An arginine sits on one strand of the target, a bacterial PepSY domain-containing protein, offering a positive charge and a long, flat-tipped side chain to pack against. The binder is an antibody Fv. Every structure and binding verdict here comes from computation, not measurement.

Target: MRTRAEVEELIQRLFQEIGYDAAELVQIKPKDGTWENALSYEITQKDGKRAKIYRRDLDDANEQGMKDALRGFK

Starting Fv: VH: EVQLVESGAEVKKPGSSVKVSCKASGGTSGRYNTTWVRQAPGQGLEWVGGFIALLDKINYAQKFQGRVTITADESTSTAYMELTSLTSEDTAVYYCARGDEDDYGRYDPWGQGTLVTVSS VL: DIQLTQSPSSLSASVGDRVTITCQASQDINDFLNWYQQKPGKAPNLLIYDARKLQTGVPSRFRGSGSGTDFTFTISSLQPEDIATYYCQQSQDTVLTFGQGTRLEIK

Predicted complex (target, then binder):
Amino acid sequence: MRTRAEVEELIQRLFQEIGYDAAELVQIKPKDGTWENALSYEITQKDGKRAKIYRRDLDDANEQGMKDALRGFK
Amino acid sequence: EVQLVESGAEVKKPGSSVKVSCKASGGTSGRYNTTWVRQAPGQGLEWVGGFIALLDKINYAQKFQGRVTITADESTSTAYMELTSLTSEDTAVYYCARGDEDDYGRYDPWGQGTLVTVSS
Amino acid sequence: DIQLTQSPSSLSASVGDRVTITCQASQDINDFLNWYQQKPGKAPNLLIYDARKLQTGVPSRFRGSGSGTDFTFTISSLQPEDIATYYCQQSQDTVLTFGQGTRLEIK
């Protein structure tokens, strides 16, 4: 189970690792639950494009899958 | 409960402009998104443009870029869509719709629609 | 722009029938897909948001499913008041697009 700060830090780190400036993240919003048990997280960047990071990838530590999702909205 | 009331029907000549208003009444304080969608007779829904509060950004469909302007007057809770250089292909009902700031792309409620007829 | 293709373009069904409409996106839009109902002479009315969530006040006979590129809208038991045109709409980014619509009639 991850706290809000842990989820935000992870997503920001992954976003930077694929070459994006973390300041371009406008919003991270939990979907279908609280921050700790959400089924997914909705990520919005400055240009308004949105992506999803799924809880299964967080639970499985599938960092490449999460990076692929973040790269997909560029 | 929020209600959106649009300005009345208009008849315009080719080459002129139209400005449709969308006044919100009721509802809660806070920021919100506004979008404009048109529907030509017998046709489907076509997005014109909108305001995304989370991003403080106005965006237009590419088809309308350069001849549409979306503005708002917070003191009267009214949004506006102005379309210039009208042709007969712009004859349509123009709808406004509103969404919560953090949920852009989901729109409820909608205005009643404004018929704009462009004819010689 | 993201293209949305609805199938079928029109259909007729009897009261009590199960009705299914599909919407296909030209690219992965996750679950950023909504369904609207538009009755003749009226503004569109939001039924389903985020692919599957029912808007407040919408009857439970309406359902949405799918993710990615393939989405389905279902009416479990068609009622006379469901005569309308149905539209899918995507909001993957700030550019919105609508499907071409599906006109539903009672036979």

Numbering runs sequentially along each chain, and binder residues are marked VH or VL. The arginine is target R50. Each step is compared with the parent sequence, the best design up to that point.

## Step 1: VL 32 and 53

Q: In the model, do VL F32P and VL K53R tighten or loosen the complex?

A: They loosen it, and no reliable pose emerges. In CDR-L1, VL F32 packs against target E42, R50 and K52, while VL K53 in CDR-L2 pairs with target D32. Arginine keeps that charge, so proline's loss of the aromatic ring is the likelier culprit, though neither is tested alone.

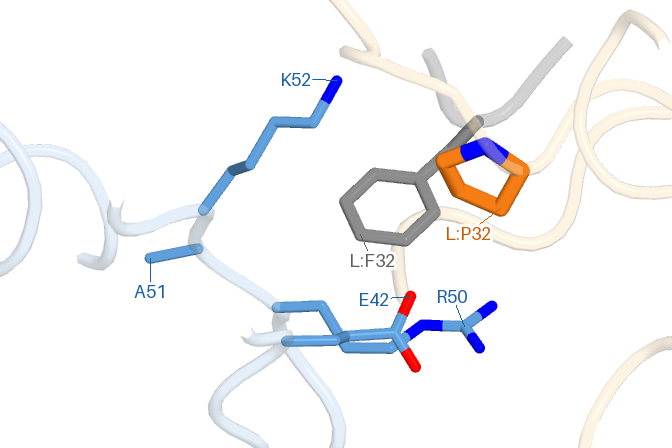
VL F32P beside target E42, R50, A51 and K52, with the old side chain gray, the new one orange and target residues blue. Each close-up shows one of several predicted models, with close polar atoms joined by dashes; the text follows the consensus of the predictions, so the two can differ.

## Step 2: VH 54, 102 and 104

Q: Is any binding benefit predicted from VH L54Y, D102Y and Y104E?

A: None; they are a large liability, and the pose becomes uncertain. VH L54 rests on target V26, Q27 and T44, VH D102 hydrogen-bonds through its backbone to target K29, and VH Y104 lies against target T44, G48 and R50. Glutamate may be a poor stand-in for that ring, but blame cannot be divided.

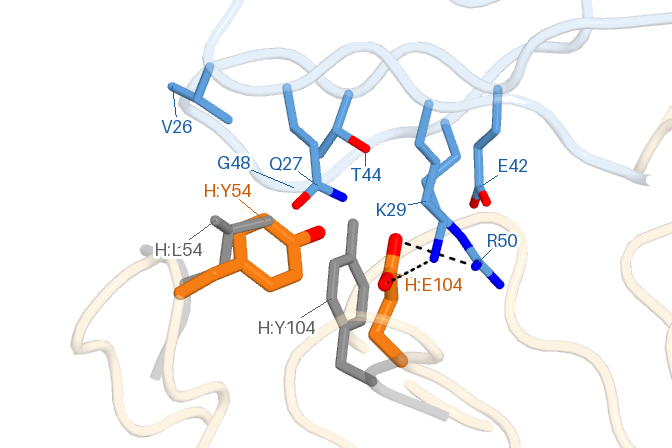
VH Y104E and L54Y with target V26, Q27, T44, G48 and R50.

## Step 3: VH 57 and VL 32

Q: How does the variant with VH K57Y and VL F32W compare in predicted affinity?

A: It falls short of the parent sequence and lacks a dependable pose. VH K57 only grazes target D47, whereas VL F32 is well packed. Tryptophan may be too bulky there, although the tyrosine could also contribute.

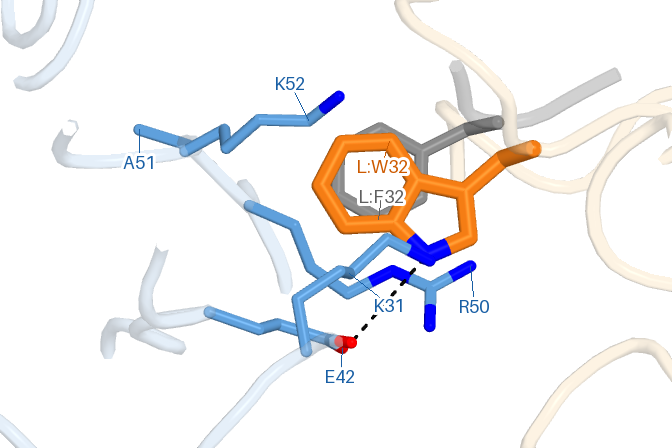
VL F32W near target E42, R50 and K52.

## Step 4: VL 31 and 92

Q: Do VL D31W and Q92Y improve predicted binding?

A: No, they make it much worse, leaving no trustworthy pose. Tryptophan cannot keep the salt bridge from VL D31 to target K52. VL Q92 hydrogen-bonds to the backbone of target R50, an arrangement that a rigid ring may disturb.

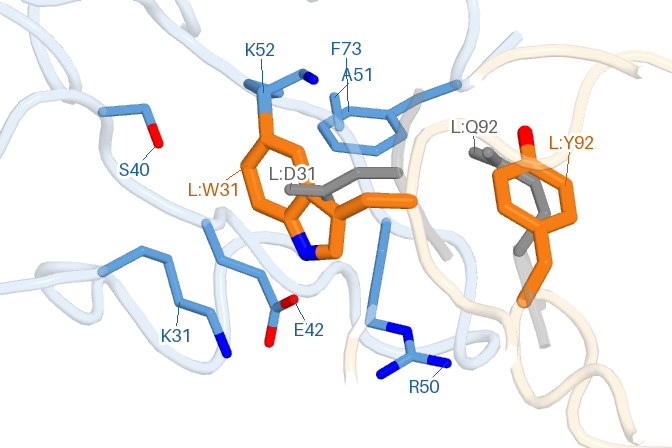
VL Q92Y and D31W with target R50, A51, K52 and F73.

## Step 5: VH 55

Q: Does VH L55Q tighten or loosen the modelled complex?

A: It loosens it greatly, and the pose is no longer secure. This CDR-H2 leucine packs against target V26 and K46. The patch probably favors a nonpolar partner over an amide that needs hydrogen bonds.

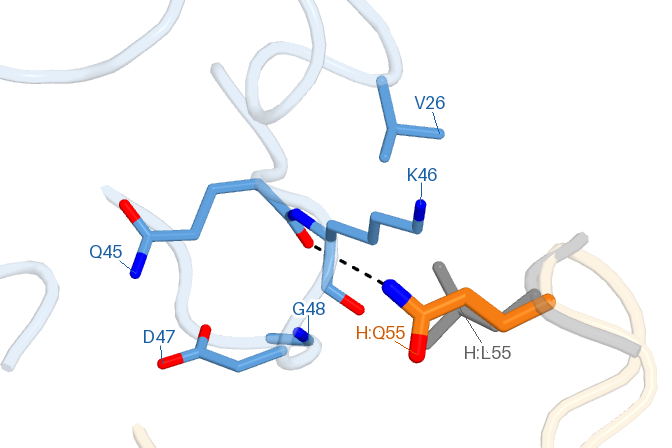
VH L55Q near target V26, Q45 and K46.

## Step 6: VH 55 and 104, VL 32

Q: Any computed benefit from VH L55M, VH Y104Q and VL F32I?

A: None; they are a heavy liability, with no convincing pose. Both aromatic rings that pack against target R50 disappear at once, which could explain it. Whether methionine alone could replace VH L55 remains open.

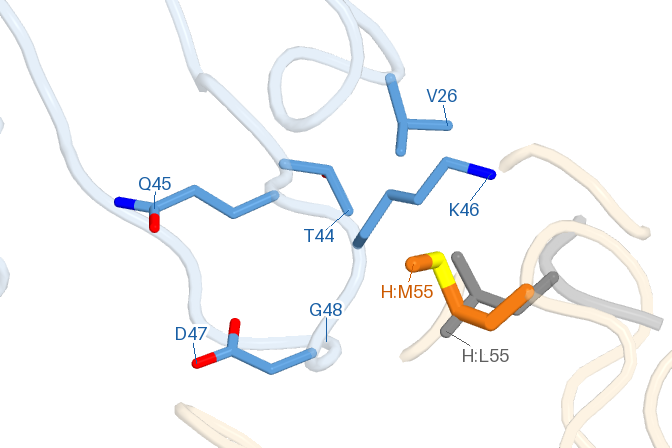
VH L55M near target V26, T44 and K46.

## Step 7: VH 104

Q: How does VH Y104F compare with the parent sequence in predicted affinity?

A: It matches closely and is not carried forward. Losing the hydroxyl removes a hydrogen bond to the backbone of target G48, and packing on that glycine goes too. The ring still lies against target T44 and R50, and VL D31 gains packing on target K52. In this setting the ring appears to matter more than its hydroxyl.

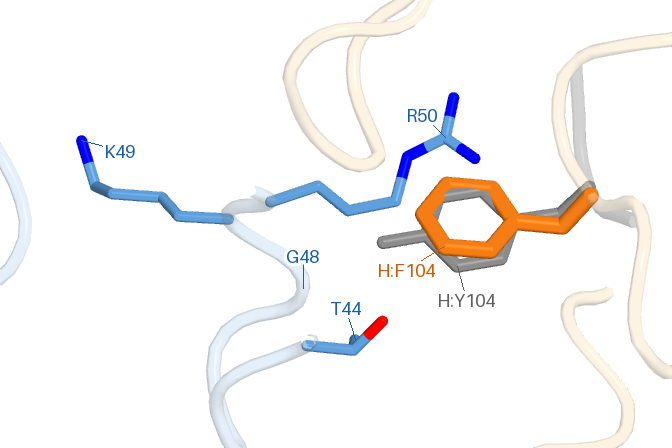
VH Y104F with target T44, G48 and R50.

## Step 8: VL 32

Q: Does VL F32L improve predicted binding?

A: No, it makes binding far worse, and the Fv cannot be placed reliably. Leucine is hydrophobic but lacks a flat face to lay against target E42, R50 and K52. Together with the proline, tryptophan and isoleucine variants, this suggests a need for phenylalanine's particular size and shape.

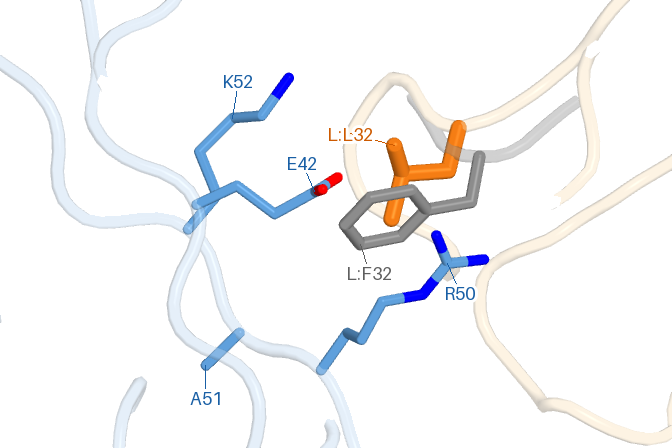
VL F32L with target E42, R50, A51 and K52.

## Step 9: VL 30

Q: In the model, does VL N30Q tighten or loosen the complex?

A: It tightens it greatly and joins the parent sequence. Asparagine only brushes target R50, A51, K52 and Y54. Glutamine packs on target A51 and K52 and hydrogen-bonds to the latter's backbone, while VL D31 gains packing on that lysine. One extra methylene apparently brings the amide within reach of the strand.

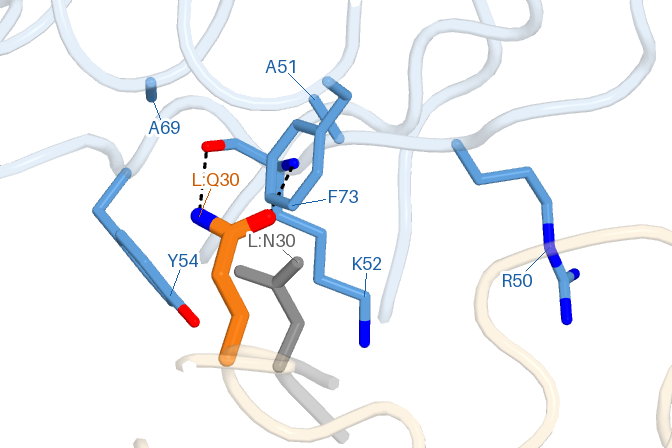
VL N30Q with target R50, A51, K52 and Y54.

## Step 10: VH 54 and VL 94

Q: Is any benefit predicted from VH L54F and VL T94N?

A: Yes, and both are kept. In CDR-L3, threonine packs only on target G48; asparagine lies along target D47, G48 and K49 and hydrogen-bonds to the side chain and backbone of D47. VH F54 keeps leucine's packing on target Q27 but not V26 or T44. VL Q30 loses packing on target A51, and VL D50 its salt bridge to target K31. The asparagine looks like the source of the gain, but it is not isolated.

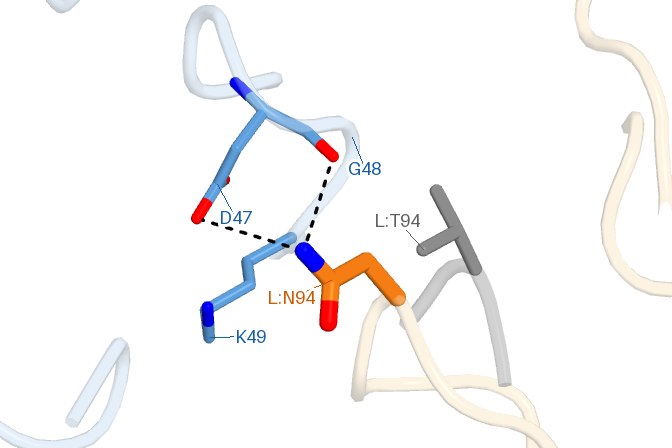
VL T94N with target D47, G48 and K49.

## Step 11: VH 54, 104 and 105

Q: How does the variant with VH F54Y, Y104F and G105D compare in predicted affinity?

A: It falls far short, despite new contacts. VH Y54 hydrogen-bonds to the backbone of target V26, and VH D105 forms a salt bridge with target R50. However, VH D103 loses its own bridge to that arginine, VH F104 gives up target G48, and VL N94 loses packing and a hydrogen bond at target D47. The new aspartate may simply displace an existing partner; the contacts do not fully explain so large a drop.

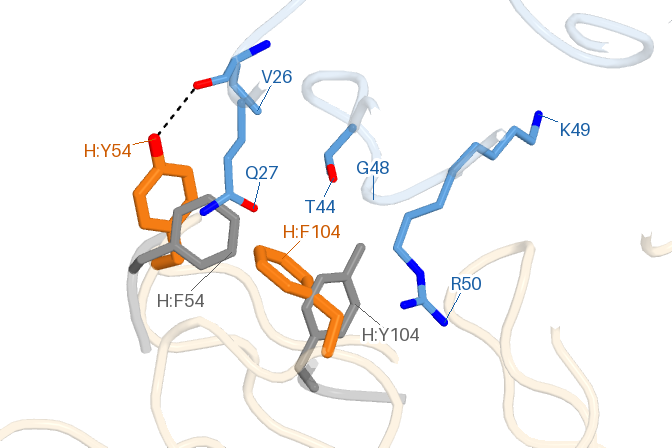
VH Y104F and F54Y with target V26, Q27, T44, G48 and R50.

## Step 12: VL 93

Q: Does VL D93H improve predicted binding?

A: No, it makes it worse. Histidine packs on target K49, which the aspartate now only skims, but it removes a negative charge near that lysine. VL N94's hold on target D47 weakens, and the bridge from VH D103 to target R50 breaks. These losses probably outweigh the added packing.

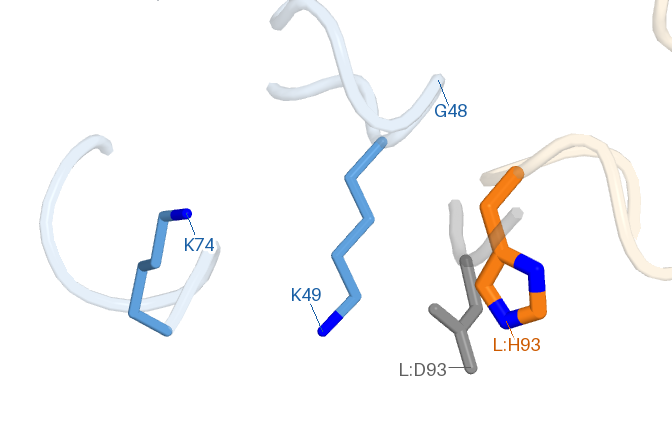
VL D93H near target G48, K49 and K74.

## Step 13: VH 57 and 100, VL 92

Q: Do VH K57L, VH D100Y and VL Q92R tighten or loosen the modelled complex?

A: They tighten it, and all enter the parent sequence. VL R92 retains glutamine's hydrogen bonds to target R50 and extends to a helix, bonding to the backbone of target A69 and packing on G72. VH L57 packs on target D47, which lysine only grazed. VH 100 makes no lasting target contact either way. Some packing by VH L55 and Y104 is lost. Arginine's reach is a plausible benefit, but the credit belongs to the group.

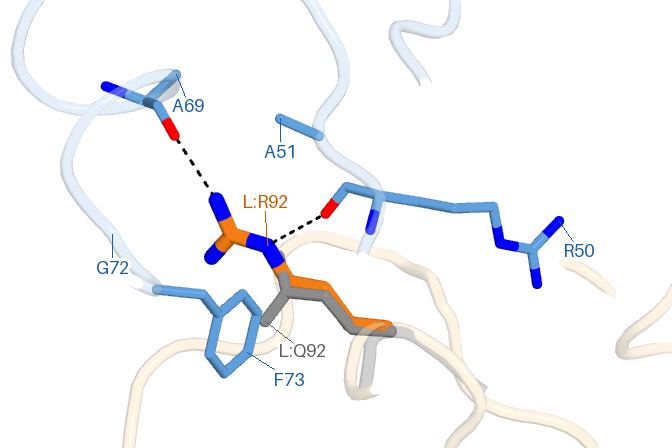
VL Q92R with target R50, A69, G72 and F73.

## Step 14: VH 57 and 104

Q: Any predicted benefit from VH L57P and Y104F?

A: None; they are a liability. Proline loses the packing on target D47, and VH F104 no longer holds target T44, G48 or R50. Since Y104F alone is neutral in step 7, proline may be distorting CDR-H2, or the hydroxyl may matter more in this newer parent sequence.

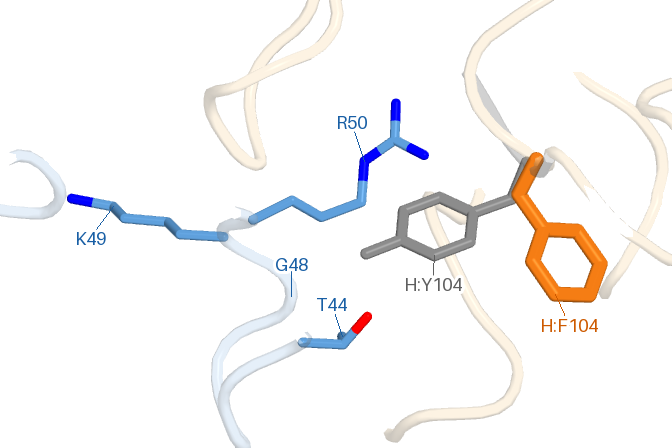
VH Y104F with target T44, G48, K49 and R50.

## Step 15: VH 55 and VL 91

Q: How does the variant with VH L55R and VL S91Q compare in computed affinity?

A: It falls short of the parent sequence. VH L55 now touches the target only lightly, and arginine finds no stable contact. VL Q91 keeps the backbone hydrogen bond to target R50 but loses the one from serine's side chain, while VL N94 slips off target G48 and K49. A small hydroxyl probably fits better here.

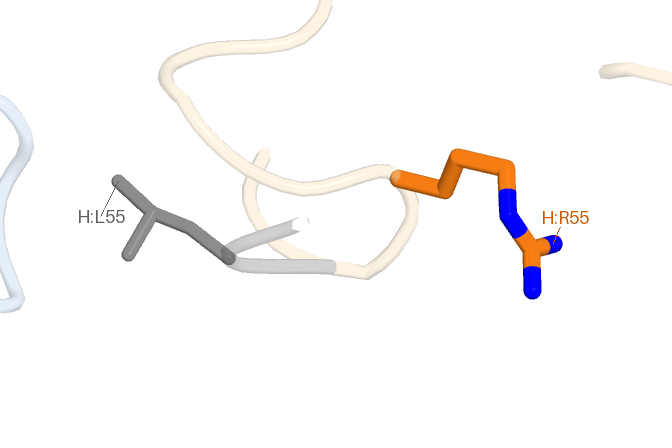
VH L55R, with the old binder laid onto the new pose and no target residue close enough to draw.

## Step 16: VH 54 and VL 92

Q: Do VH F54R and VL R92F improve predicted binding?

A: No, they make it much worse. VH R54 gives up the packing on target Q27. VL F92 loses the hydrogen bonds to target R50 and A69, and VH Y104 lets go of target G48 and R50. As in step 4, a ring at VL 92 seems unsuited to a site offering backbone hydrogen bonds, though neither ring is tested alone.

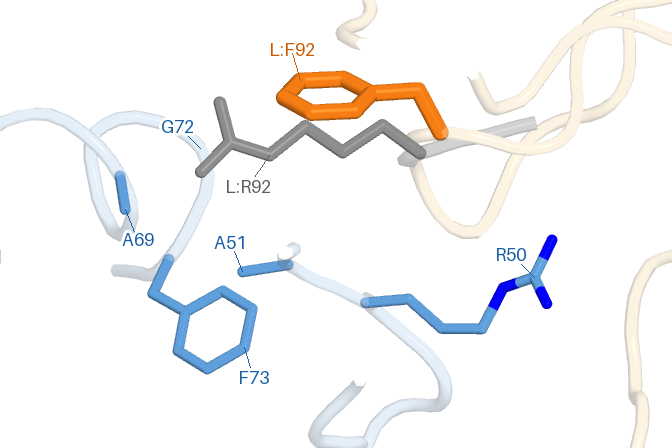
VL R92F with target R50, A69, G72 and F73.

## What the target wants

The best design comes from step 13 and carries VH L54F, K57L and D100Y with VL N30Q, Q92R and T94N. Its modelled interface is confident, and its predicted binding is far better than the starting Fv's.

Best design: VH: EVQLVESGAEVKKPGSSVKVSCKASGGTSGRYNTTWVRQAPGQGLEWVGGFIAFLDLINYAQKFQGRVTITADESTSTAYMELTSLTSEDTAVYYCARGYEDDYGRYDPWGQGTLVTVSS VL: DIQLTQSPSSLSASVGDRVTITCQASQDIQDFLNWYQQKPGKAPNLLIYDARKLQTGVPSRFRGSGSGTDFTFTISSLQPEDIATYYCQQSRDNVLTFGQGTRLEIK

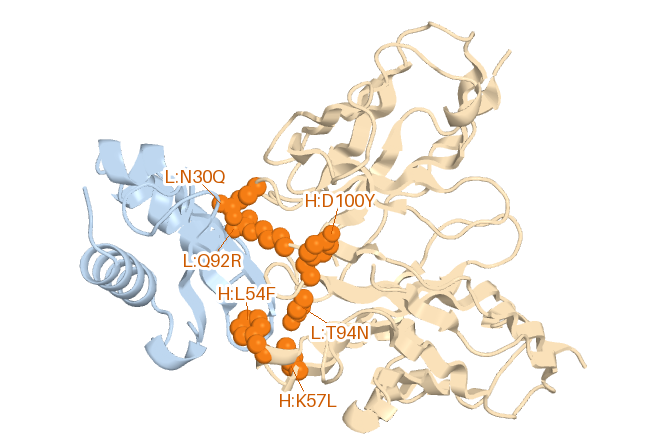
The whole final complex, target pale blue and binder pale orange, with side chains that differ from the start as orange spheres.

The predictions favor surrounding target R50 with phenylalanine at VL 32, an aromatic ring at VH 104, an acid at VH 103, and hydrogen bonds from VL S91 and R92. Target K52 suits glutamine at VL 30 and acids at VL 31 and 50.

Farther out, the favored designs place asparagine at VL 94 against the target's D47 loop, keep aspartate at VL 93, and use nonpolar side chains at VH 54, 55 and 57. Of the retained substitutions, only VL N30Q shows its predicted benefit alone.

The predictions argue against leucine at VL 32, glutamine at VH 55 and histidine at VL 93. Less certainly, they disfavor rings at VL 92, nonaromatic residues at VH 104, proline in the contact loops, and new contacts gained at the expense of those already holding target R50 and D47.